The starting design is an 88-residue minibinder that lays two helices against its target, a MOSC domain-containing protein from the Terrabacteria group. All structures and outcomes here come from computational prediction, and none is measured.

Target sequence: MAQGWVEGIFICPTASMPMISLDAVRAIAGEGLEGDRYQKGIGFYSDGQDGRQLTLIEVEDLEQLESTYNVSLAQHECRRNLVTRGIRLPDLIGKRFQVGNVTCLGIRMCPPCNHLEELTRPGPLRGLARSGGIRAHILTDGVIHVGDQVIGDW

Starting binder: MNEYQRLAEIGREASRALWKIYNEYYREFFRYKELLKRAGGDEAERARIKIAEYGAALHMMENILDIINAFIIMNIFRGEEAEAAARQ

This is the structural model for those sequences.
């Protein structure tokens, strides 16, 4: 089983505003991360199948963006909730996985959007098009900490 | 700029325009949620209706933005293929 860890935690309380870095955050099953805009109300109006409760990206993909495309994008700029190291996130699609004590379900690839480029700089849309991380559902309540293990299917 | 690059730029313009509308609706959604905290009777019911309307619209706009984003990415790749073919 592949195994990695949480290197960064970020939420966006207000749409299109800068992400806030956290050392720990409460995960709320079926909703999202406490304080994130999705959890604060917009997710209520989804059918619960859209995979928007949680977003994850590999720090390795950000490193490859810089090395391959000469585009520097910091972890807090990538507009993802969790930045991981040591695990291939696409391998988790369709599977349960653990983030610390929180159980999640991998839903689908999460390609970068044009809005990311509008908020940062040119390049991420092309450079992360096939490696922009994944969307997931949160299945159980808990607290996620920076440093928590990310462990694939049990 | 080849034809696919032009299409990608049109998609970026559409995305920017829709994000402006999204941000306006986002502000209204939370404004009505705040008003509901102080409202009673008919005003509370109107606020609940507005919250539901803006919430559904925001969710739909997110889905539309996903579609526009896929259009942009597709045309970026097609533009690269066209440039590569032209260099042969």
């Amino acid at each position: 089983m592949a195994q990695g860890w949480v290197e960064g935690i970020f939420i966006c309380p207000t749409a299109s505003m800068p992400m806030i870095s956290l050392d720990a955050v409460r995960a709320i099953a079926g909703e999202g991360l406490e304080g994130d805009r999705y959890q604060k109300g917009i997710g209520f109006y989804s059918d619960g199948q859209d995979g928007r409760q949680l977003t994850l990206i590999e720090v390795e993909d950000l490193e490859q963006l810089e090395s391959t495309y000469n585009v520097s994008l910091a972890q807090h700029e990538c507009r993802r909730n969790l930045v991981t190291r040591g695990i291939r996130l696409p391998d988790l699609i369709g599977k349960r996985f653990q983030v610390g004590n929180v159980t999640c379900l991998g839903i689908r690839m999460c390609p970068p959007c044009n809005h990311l480029e509008e908020l940062t700089r040119p390049g991420p849309l092309r450079g992360l098009a096939r490696s922009g991380g994944i969307r997931a559902h949160i299945l159980t309540d808990g607290v996620i900490h920076v440093g928590d293990q990310v462990i694939g299917d049990w | 700029m080849n034809e696919y690059q032009r299409l990608a730029e049109i998609g970026r313009e559409a995305s920017r325009a829709l994000w402006k509308i999204y941000n306006e609706y986002y502000r209204e959604f939370f404004r009505y949620k705040e008003l509901l905290k102080r409202a009673g009777g008919d005003e509370a019911e109107r606020a609940r209706i507005k919250i539901a309307e803006y919430g559904a619209a925001l969710h739909m706009m997110e889905n539309i933005l996903d579609i526009i984003n896929a259009f942009i990415i597709m045309n970026i790749f097609r533009g690269e293929e066209a440039e590569a073919a032209a260099r042969q």

On the binder's first helix, Arg12 and Arg16 form salt bridges with target Glu117 and Glu118, while Tyr26, Phe29 and Phe30 lie against a surface that includes target Ala15, Arg37, Lys40 and Tyr45. On the second helix, Glu62 and Asp66 face a cluster of target arginines around Arg52. Farther along, binder Ile72, Ile73, Ile76 and Phe77 cover the region around target Leu125, Arg126 and Ala129.

## Variant 1: Asn23Glu + Asp66Glu

The double mutation Asn23Glu + Asp66Glu comes out ahead of the starting design in the prediction and becomes the current lead. Binder position 23 keeps its hydrogen bond to target Ser16. Glu66, one methylene longer than aspartate, retains the salt bridges to target Arg52 and Arg135 and also reaches Arg108. Elsewhere, binder Tyr22 stops resting against target Ala15. The longer reach into the arginine cluster is a plausible source of the gain, but neither mutation is tested alone.

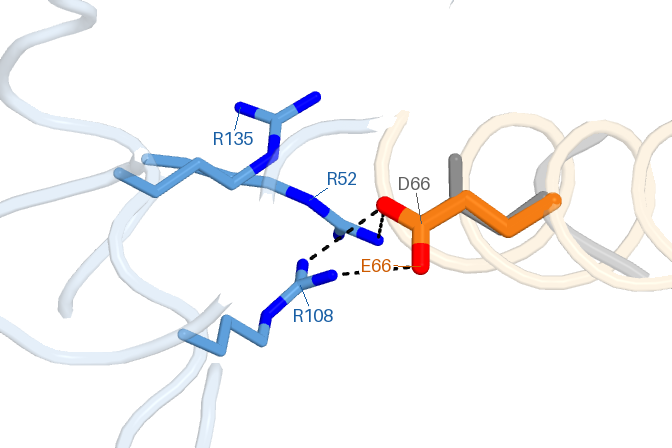
Asp66Glu is shown with target Arg52, Arg108 and Arg135, with the old side chain in gray, the new one in orange and target residues in blue. In every panel, a dashed line is a polar contact in that particular model; only those that persist from model to model count as bonds in the text.

## Variant 2: Lys33Gln

Lys33Gln ranks about level with the current lead and is not kept. Although binder Lys33 hydrogen-bonds to the backbone of target Lys40 in the starting design, it has no consistent partner in the lead. Glutamine only grazes Lys40, so little is lost or gained.

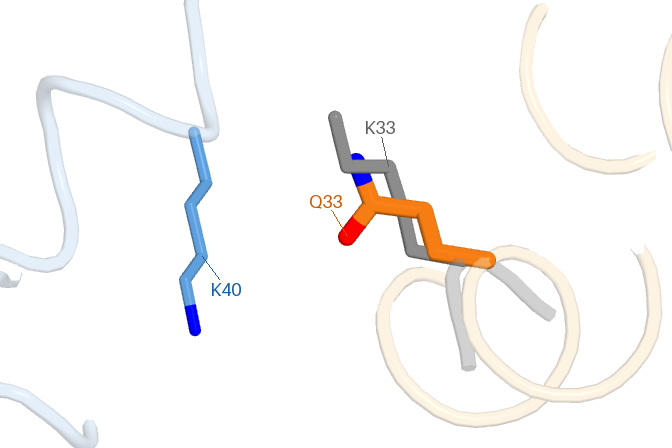
Lys33Gln is shown beside target Lys40.

## Variant 3: Arg12Thr

Arg12Thr is expected to hurt, and the lead keeps its arginine. Binder Arg12 lies against target Asn114, hydrogen-bonds to it and forms a salt bridge with Glu117. Short, uncharged threonine still touches Asn114 but makes neither polar interaction, and binder Ile72 also loses contact with Asn114. Binder Tyr26 and Phe29 gain contacts, apparently too little to offset the loss of a long, positive side chain beside the target's glutamates.

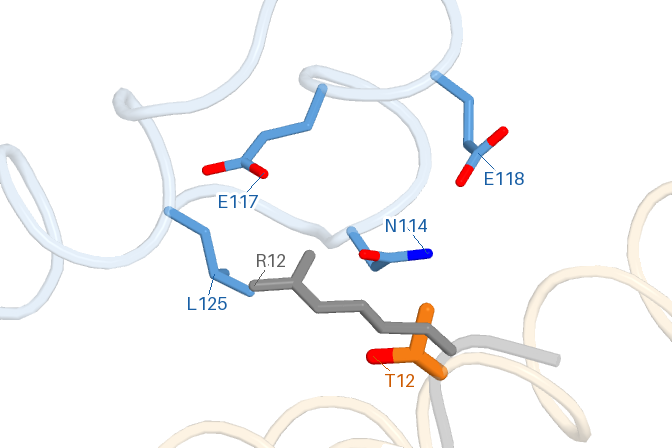
Arg12Thr appears with target Asn114, Glu117, Glu118 and Leu125.

## Variant 4: Tyr26Glu

With Tyr26Glu the design ranks higher, and this variant becomes the current lead, carrying Glu23 and Glu66 with it. The binder's tyrosine rests against target Ala15 and Arg37. Glutamate instead forms a salt bridge with Arg37, hydrogen-bonds to the Ala15 backbone and fits against Thr14, Ala15 and Ile42. Binder Trp19 and Tyr22 also settle against target Ala15, and Glu23 against target Ser16. A site offering a positive charge and a backbone hydrogen-bond partner seems better served by a carboxylate than by an aromatic ring.

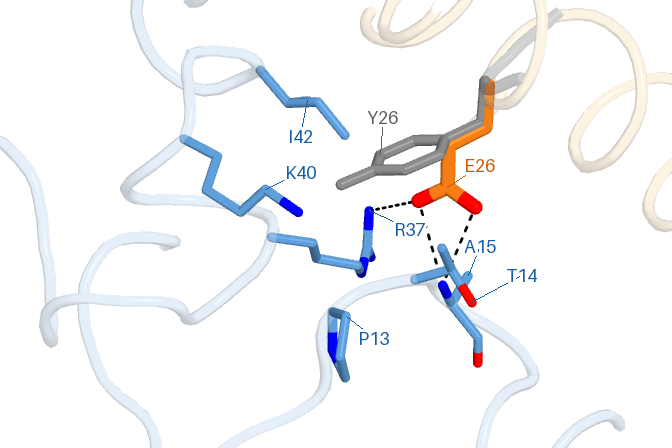
Tyr26Glu is shown among target Pro13, Thr14, Ala15, Arg37, Lys40 and Ile42.

## Variant 5: Ser15Asp + His59Asn

Ser15Asp + His59Asn leaves the prediction essentially unchanged, so the lead stands. Binder Ser15 only brushes target Asn114, whereas aspartate sits against it and makes a hydrogen bond. Binder Asn59 preserves histidine's contacts with target Tyr45, Ser46 and Arg52 and adds hydrogen bonds involving backbone atoms. However, binder Glu26 loses its salt bridge to target Arg37, so gains and losses may cancel.

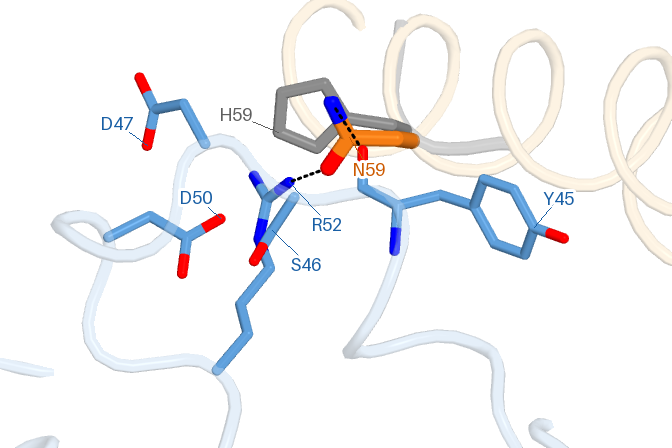
His59Asn is drawn with target Tyr45, Ser46, Asp47, Asp50 and Arg52.

## Variant 6: Arg12His + Phe29Thr

Arg12His + Phe29Thr comes out far behind in the prediction and is dropped. Binder His12 keeps the interactions with target Asn114 but, being shorter and mostly neutral, forms no salt bridge to Glu117. Binder Phe29 covers target Gly41, Ile42 and Tyr45, while threonine finds no lasting contact. Variant 3 suggests that losing Arg12 is costly in itself. Removing the ring probably adds to the cost, though the shares cannot be separated.

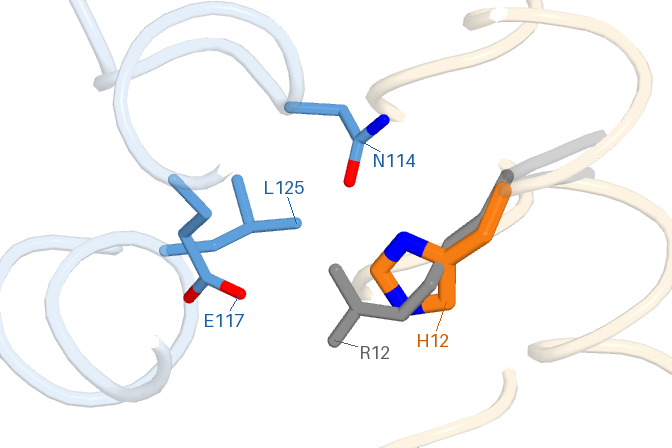
Arg12His is shown with target Asn114, Glu117 and Leu125.

## Variant 7: His59Asn + Asn63Asp

The pair His59Asn + Asn63Asp is comparable to the lead by the score and is not adopted. At binder position 63, a hydrogen bond to target Arg52 becomes a salt bridge. Binder Asn59 leaves target Ser46 and bonds to the Ile42 backbone, while the salt bridge from binder Glu26 to target Arg37 disappears. Since binder Glu62 and Glu66 already pair with target Arg52, another acid may have little to add.

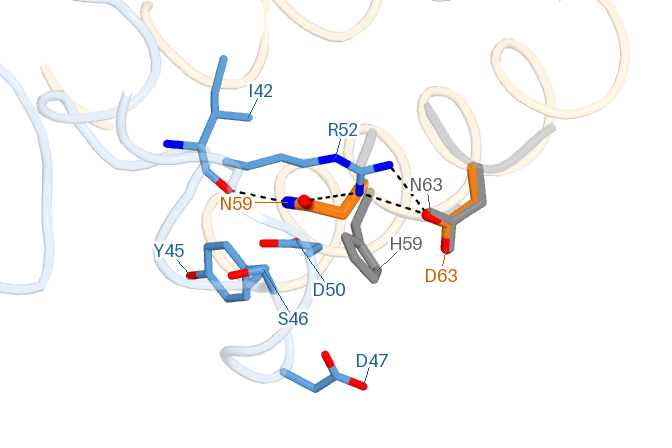
His59Asn + Asn63Asp is shown with target residues including Ile42, Tyr45, Ser46 and Arg52.

## Variant 8: Lys33Gln

Made in the lead that now contains Glu26, Lys33Gln again ranks about the same and is left out. Binder Lys33 only skims target Lys40, whereas glutamine hydrogen-bonds to its backbone. Such a bond may largely replace one to water, which could explain why it brings no clear benefit.

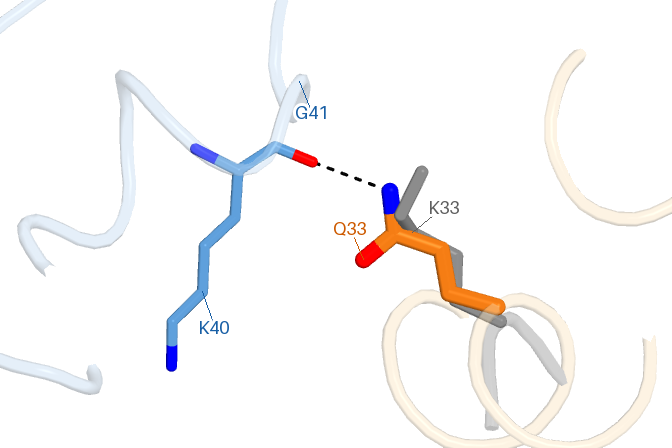
Lys33Gln appears beside target Lys40 and Gly41.

## Variant 9: Phe77Leu

Phe77Leu is expected neither to help nor to hurt, and phenylalanine stays. Both binder side chains lie against target Arg126, Ala129 and Arg130. Arginine has a hydrocarbon stem as well as a charged tip, so this patch can accommodate a nonpolar partner, which apparently need not be aromatic.

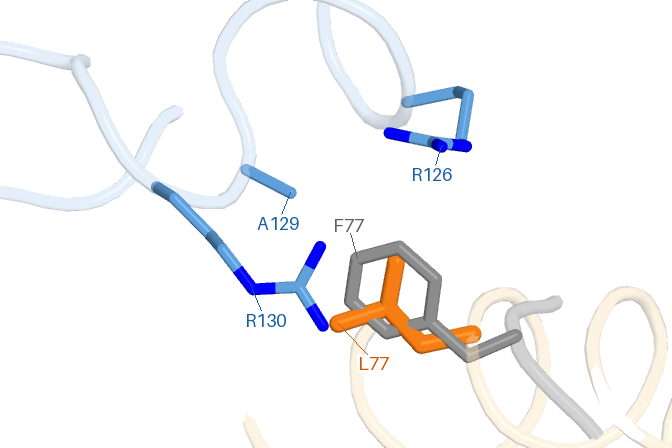
Phe77Leu is drawn with target Arg126, Ala129 and Arg130.

## Variant 10: His59Asn

On its own, His59Asn roughly ties with the current lead, which is retained. Binder Asn59 keeps the contact with target Ser46 and the hydrogen bond to Arg52 but no longer leans on Tyr45. Together with variants 5 and 7, this suggests that either polar side chain serves here, even as the detailed contacts shift.

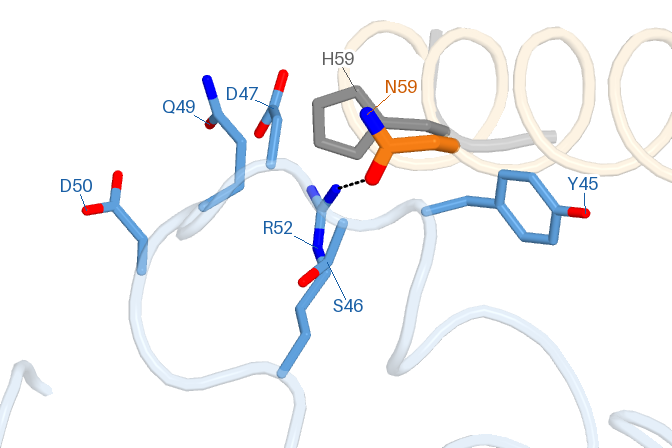
His59Asn appears with target residues including Tyr45, Ser46 and Arg52.

## Variant 11: Phe29Val + Ile73Trp

Phe29Val + Ile73Trp ranks far lower and is discarded. Like threonine before it, valine at binder position 29 loses hold of target Gly41, Ile42 and Tyr45. Bulky Trp73 meets target Ala129 in place of Leu125, and binder Glu26 loses its salt bridge to target Arg37. Both variants that shrink Phe29 fare very poorly, which points to a need for its large ring, but each carries a second mutation that could be responsible.

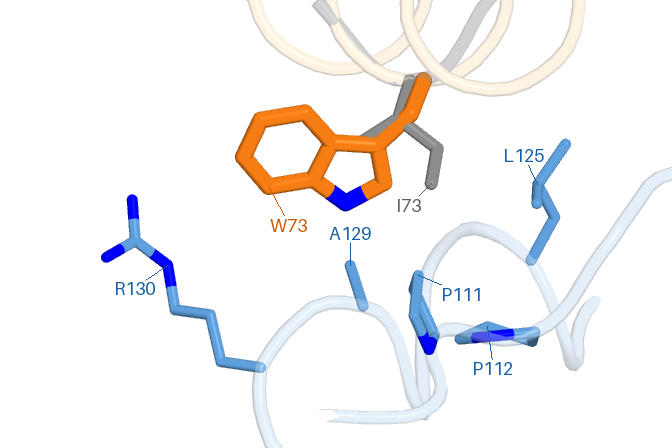
Ile73Trp is shown among target Pro111, Pro112, Leu125, Ala129 and Arg130.

## Variant 12: Ser15Gln + Phe77Tyr

Ser15Gln + Phe77Tyr is greatly inferior by the score, so neither mutation is kept. Binder Gln15 gains a hydrogen bond to target Asn114. Binder Tyr77 bonds to the backbone of target Arg126 and still touches Ala129, but gives up phenylalanine's packing against Arg126 and Arg130. Satisfying the added hydroxyl may draw the ring out of position, although a cost from Gln15 cannot be excluded.

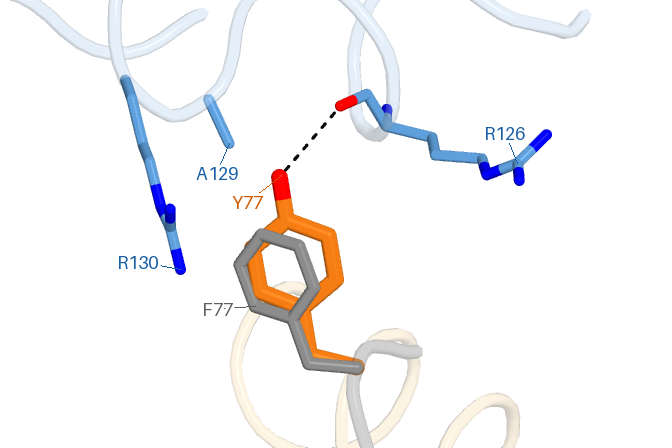
Phe77Tyr is shown with target Arg126, Ala129 and Arg130.

## Variant 13: Ser15Ala + Phe77Tyr

Ser15Ala + Phe77Tyr falls behind the lead in the prediction, less steeply than variant 12, and is also dropped. At binder position 15, alanine has the same marginal contact with target Asn114 as serine. Tyr77 now keeps the packing against target Arg126, Ala129 and Arg130 and adds a hydrogen bond to Arg130, while binder His59 loses its bond to target Arg52. Tyrosine is the common suspect in these two variants, but its contacts here do not explain the decline.

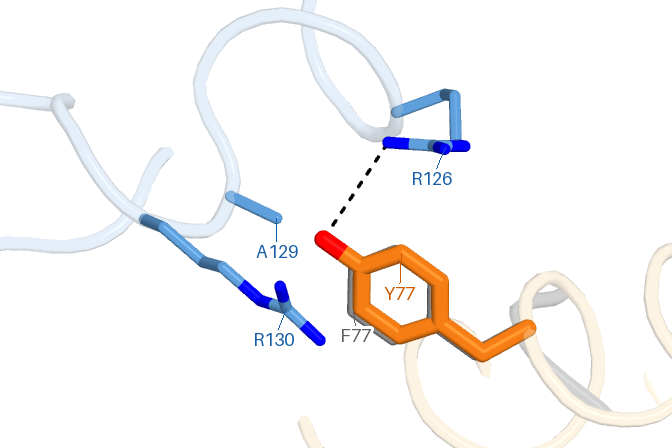
Phe77Tyr is drawn beside target Arg126, Ala129 and Arg130.

## Variant 14: Ile51Leu + Phe77Leu

With Ile51Leu + Phe77Leu the ranking hardly moves, and the lead is unchanged. Binder Ile51 rests on target Tyr45, which leucine scarcely reaches. Leu77 holds target Arg126 and Arg130 but loses Ala129. These modest losses of packing appear tolerable, in agreement with variant 9 on leucine at position 77.

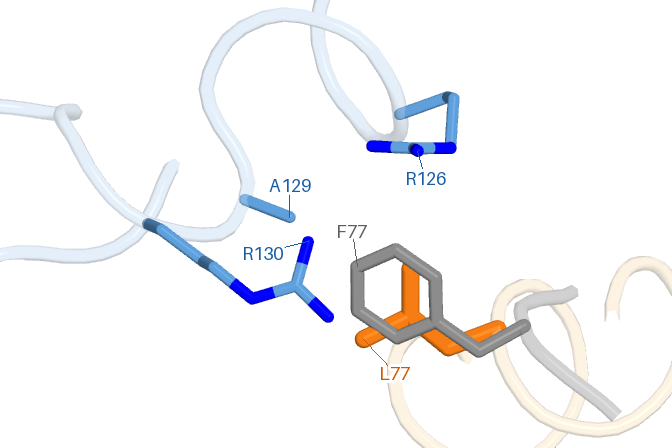
Phe77Leu appears with target Arg126, Ala129 and Arg130.

## Variant 15: Tyr22Met

Tyr22Met comes out about even with the lead and is not carried forward. Binder Tyr22 touches target Ala15 and hydrogen-bonds to Arg37, whereas methionine has no persistent contact. Binder Trp19, Glu26 and Phe30 also lose some packing. The contacts do not explain the tie, which suggests that Tyr22 contributes less than its placement implies.

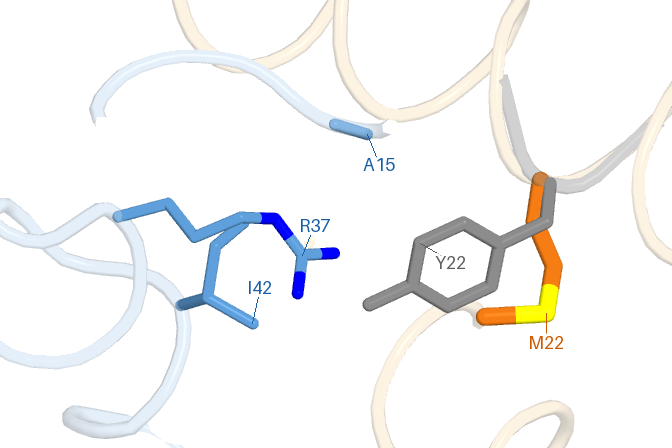
Tyr22Met is shown with target Ala15, Arg37 and Ile42.

## Variant 16: Glu26Asp + Ala52Arg

Glu26Asp + Ala52Arg is expected to make little difference, and the lead stays. The shorter Asp26 still touches target Ala15, loses Thr14 and Ile42, and forms its salt bridge with Lys40 instead of Arg37. At binder position 52, packing against target Tyr45 gives way to a hydrogen bond from the binder's backbone. With two positive target residues nearby, either acid at position 26 may find a partner, though aspartate is not tested alone.

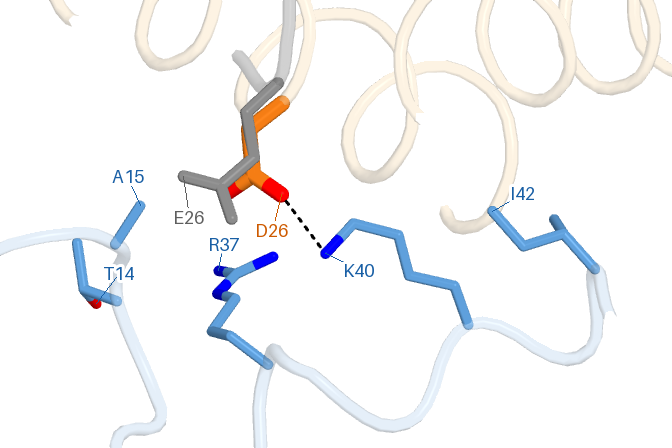
Glu26Asp is drawn among target Thr14, Ala15, Arg37, Lys40 and Ile42.

## The resulting design

The best design overall is variant 4, which carries Asn23Glu + Tyr26Glu + Asp66Glu. It ranks higher than the starting design, and its interface is predicted with confidence.

Final binder: MNEYQRLAEIGREASRALWKIYEEYEREFFRYKELLKRAGGDEAERARIKIAEYGAALHMMENILEIINAFIIMNIFRGEEAEAAARQ

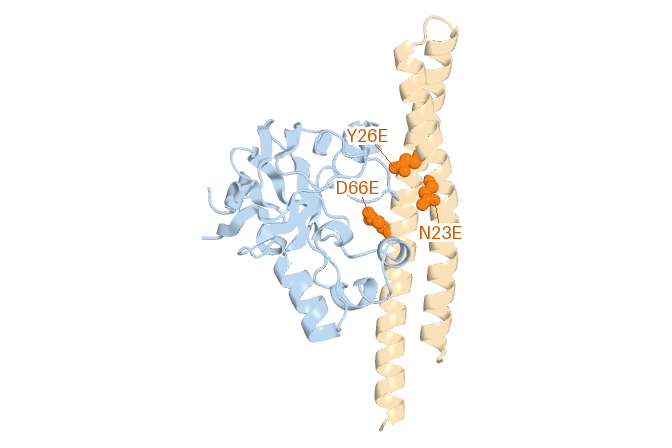
The whole final complex is shown with the target in pale blue, the binder in pale orange and the side chains that differ from the start as orange spheres.

## What this target wants

The predictions favor acids facing the target's positive residues. The clearest case is binder Glu26, beside target Arg37 and the Ala15 backbone. Glu66, which pairs with target Arg52 and Arg108 in the final design, is favored jointly with Glu23. Near target Glu117 the preference reverses, and binder position 12 does best with arginine among the residues tried.

The predictions also favor keeping the nonpolar contacts: binder Phe29 over target Gly41, Ile42 and Tyr45, Ile73 on target Leu125, and phenylalanine or leucine at 77 against target Arg126 and Arg130. Binder Arg16, Glu62, Asn69 and Glu80 supply further polar contacts, but their importance is untested. Positions 22, 33, 51, 59 and 63 accept the substitutions tried without clear gain.

The changes to avoid, as modelled, are a shorter, uncharged residue at binder position 12 and, on the evidence of paired mutations only, small side chains at 29, tryptophan at 73 and tyrosine at 77. An extra hydrogen bond alone is a poor guide to improvement here, where the predictions favor matched charges with the nonpolar packing left intact.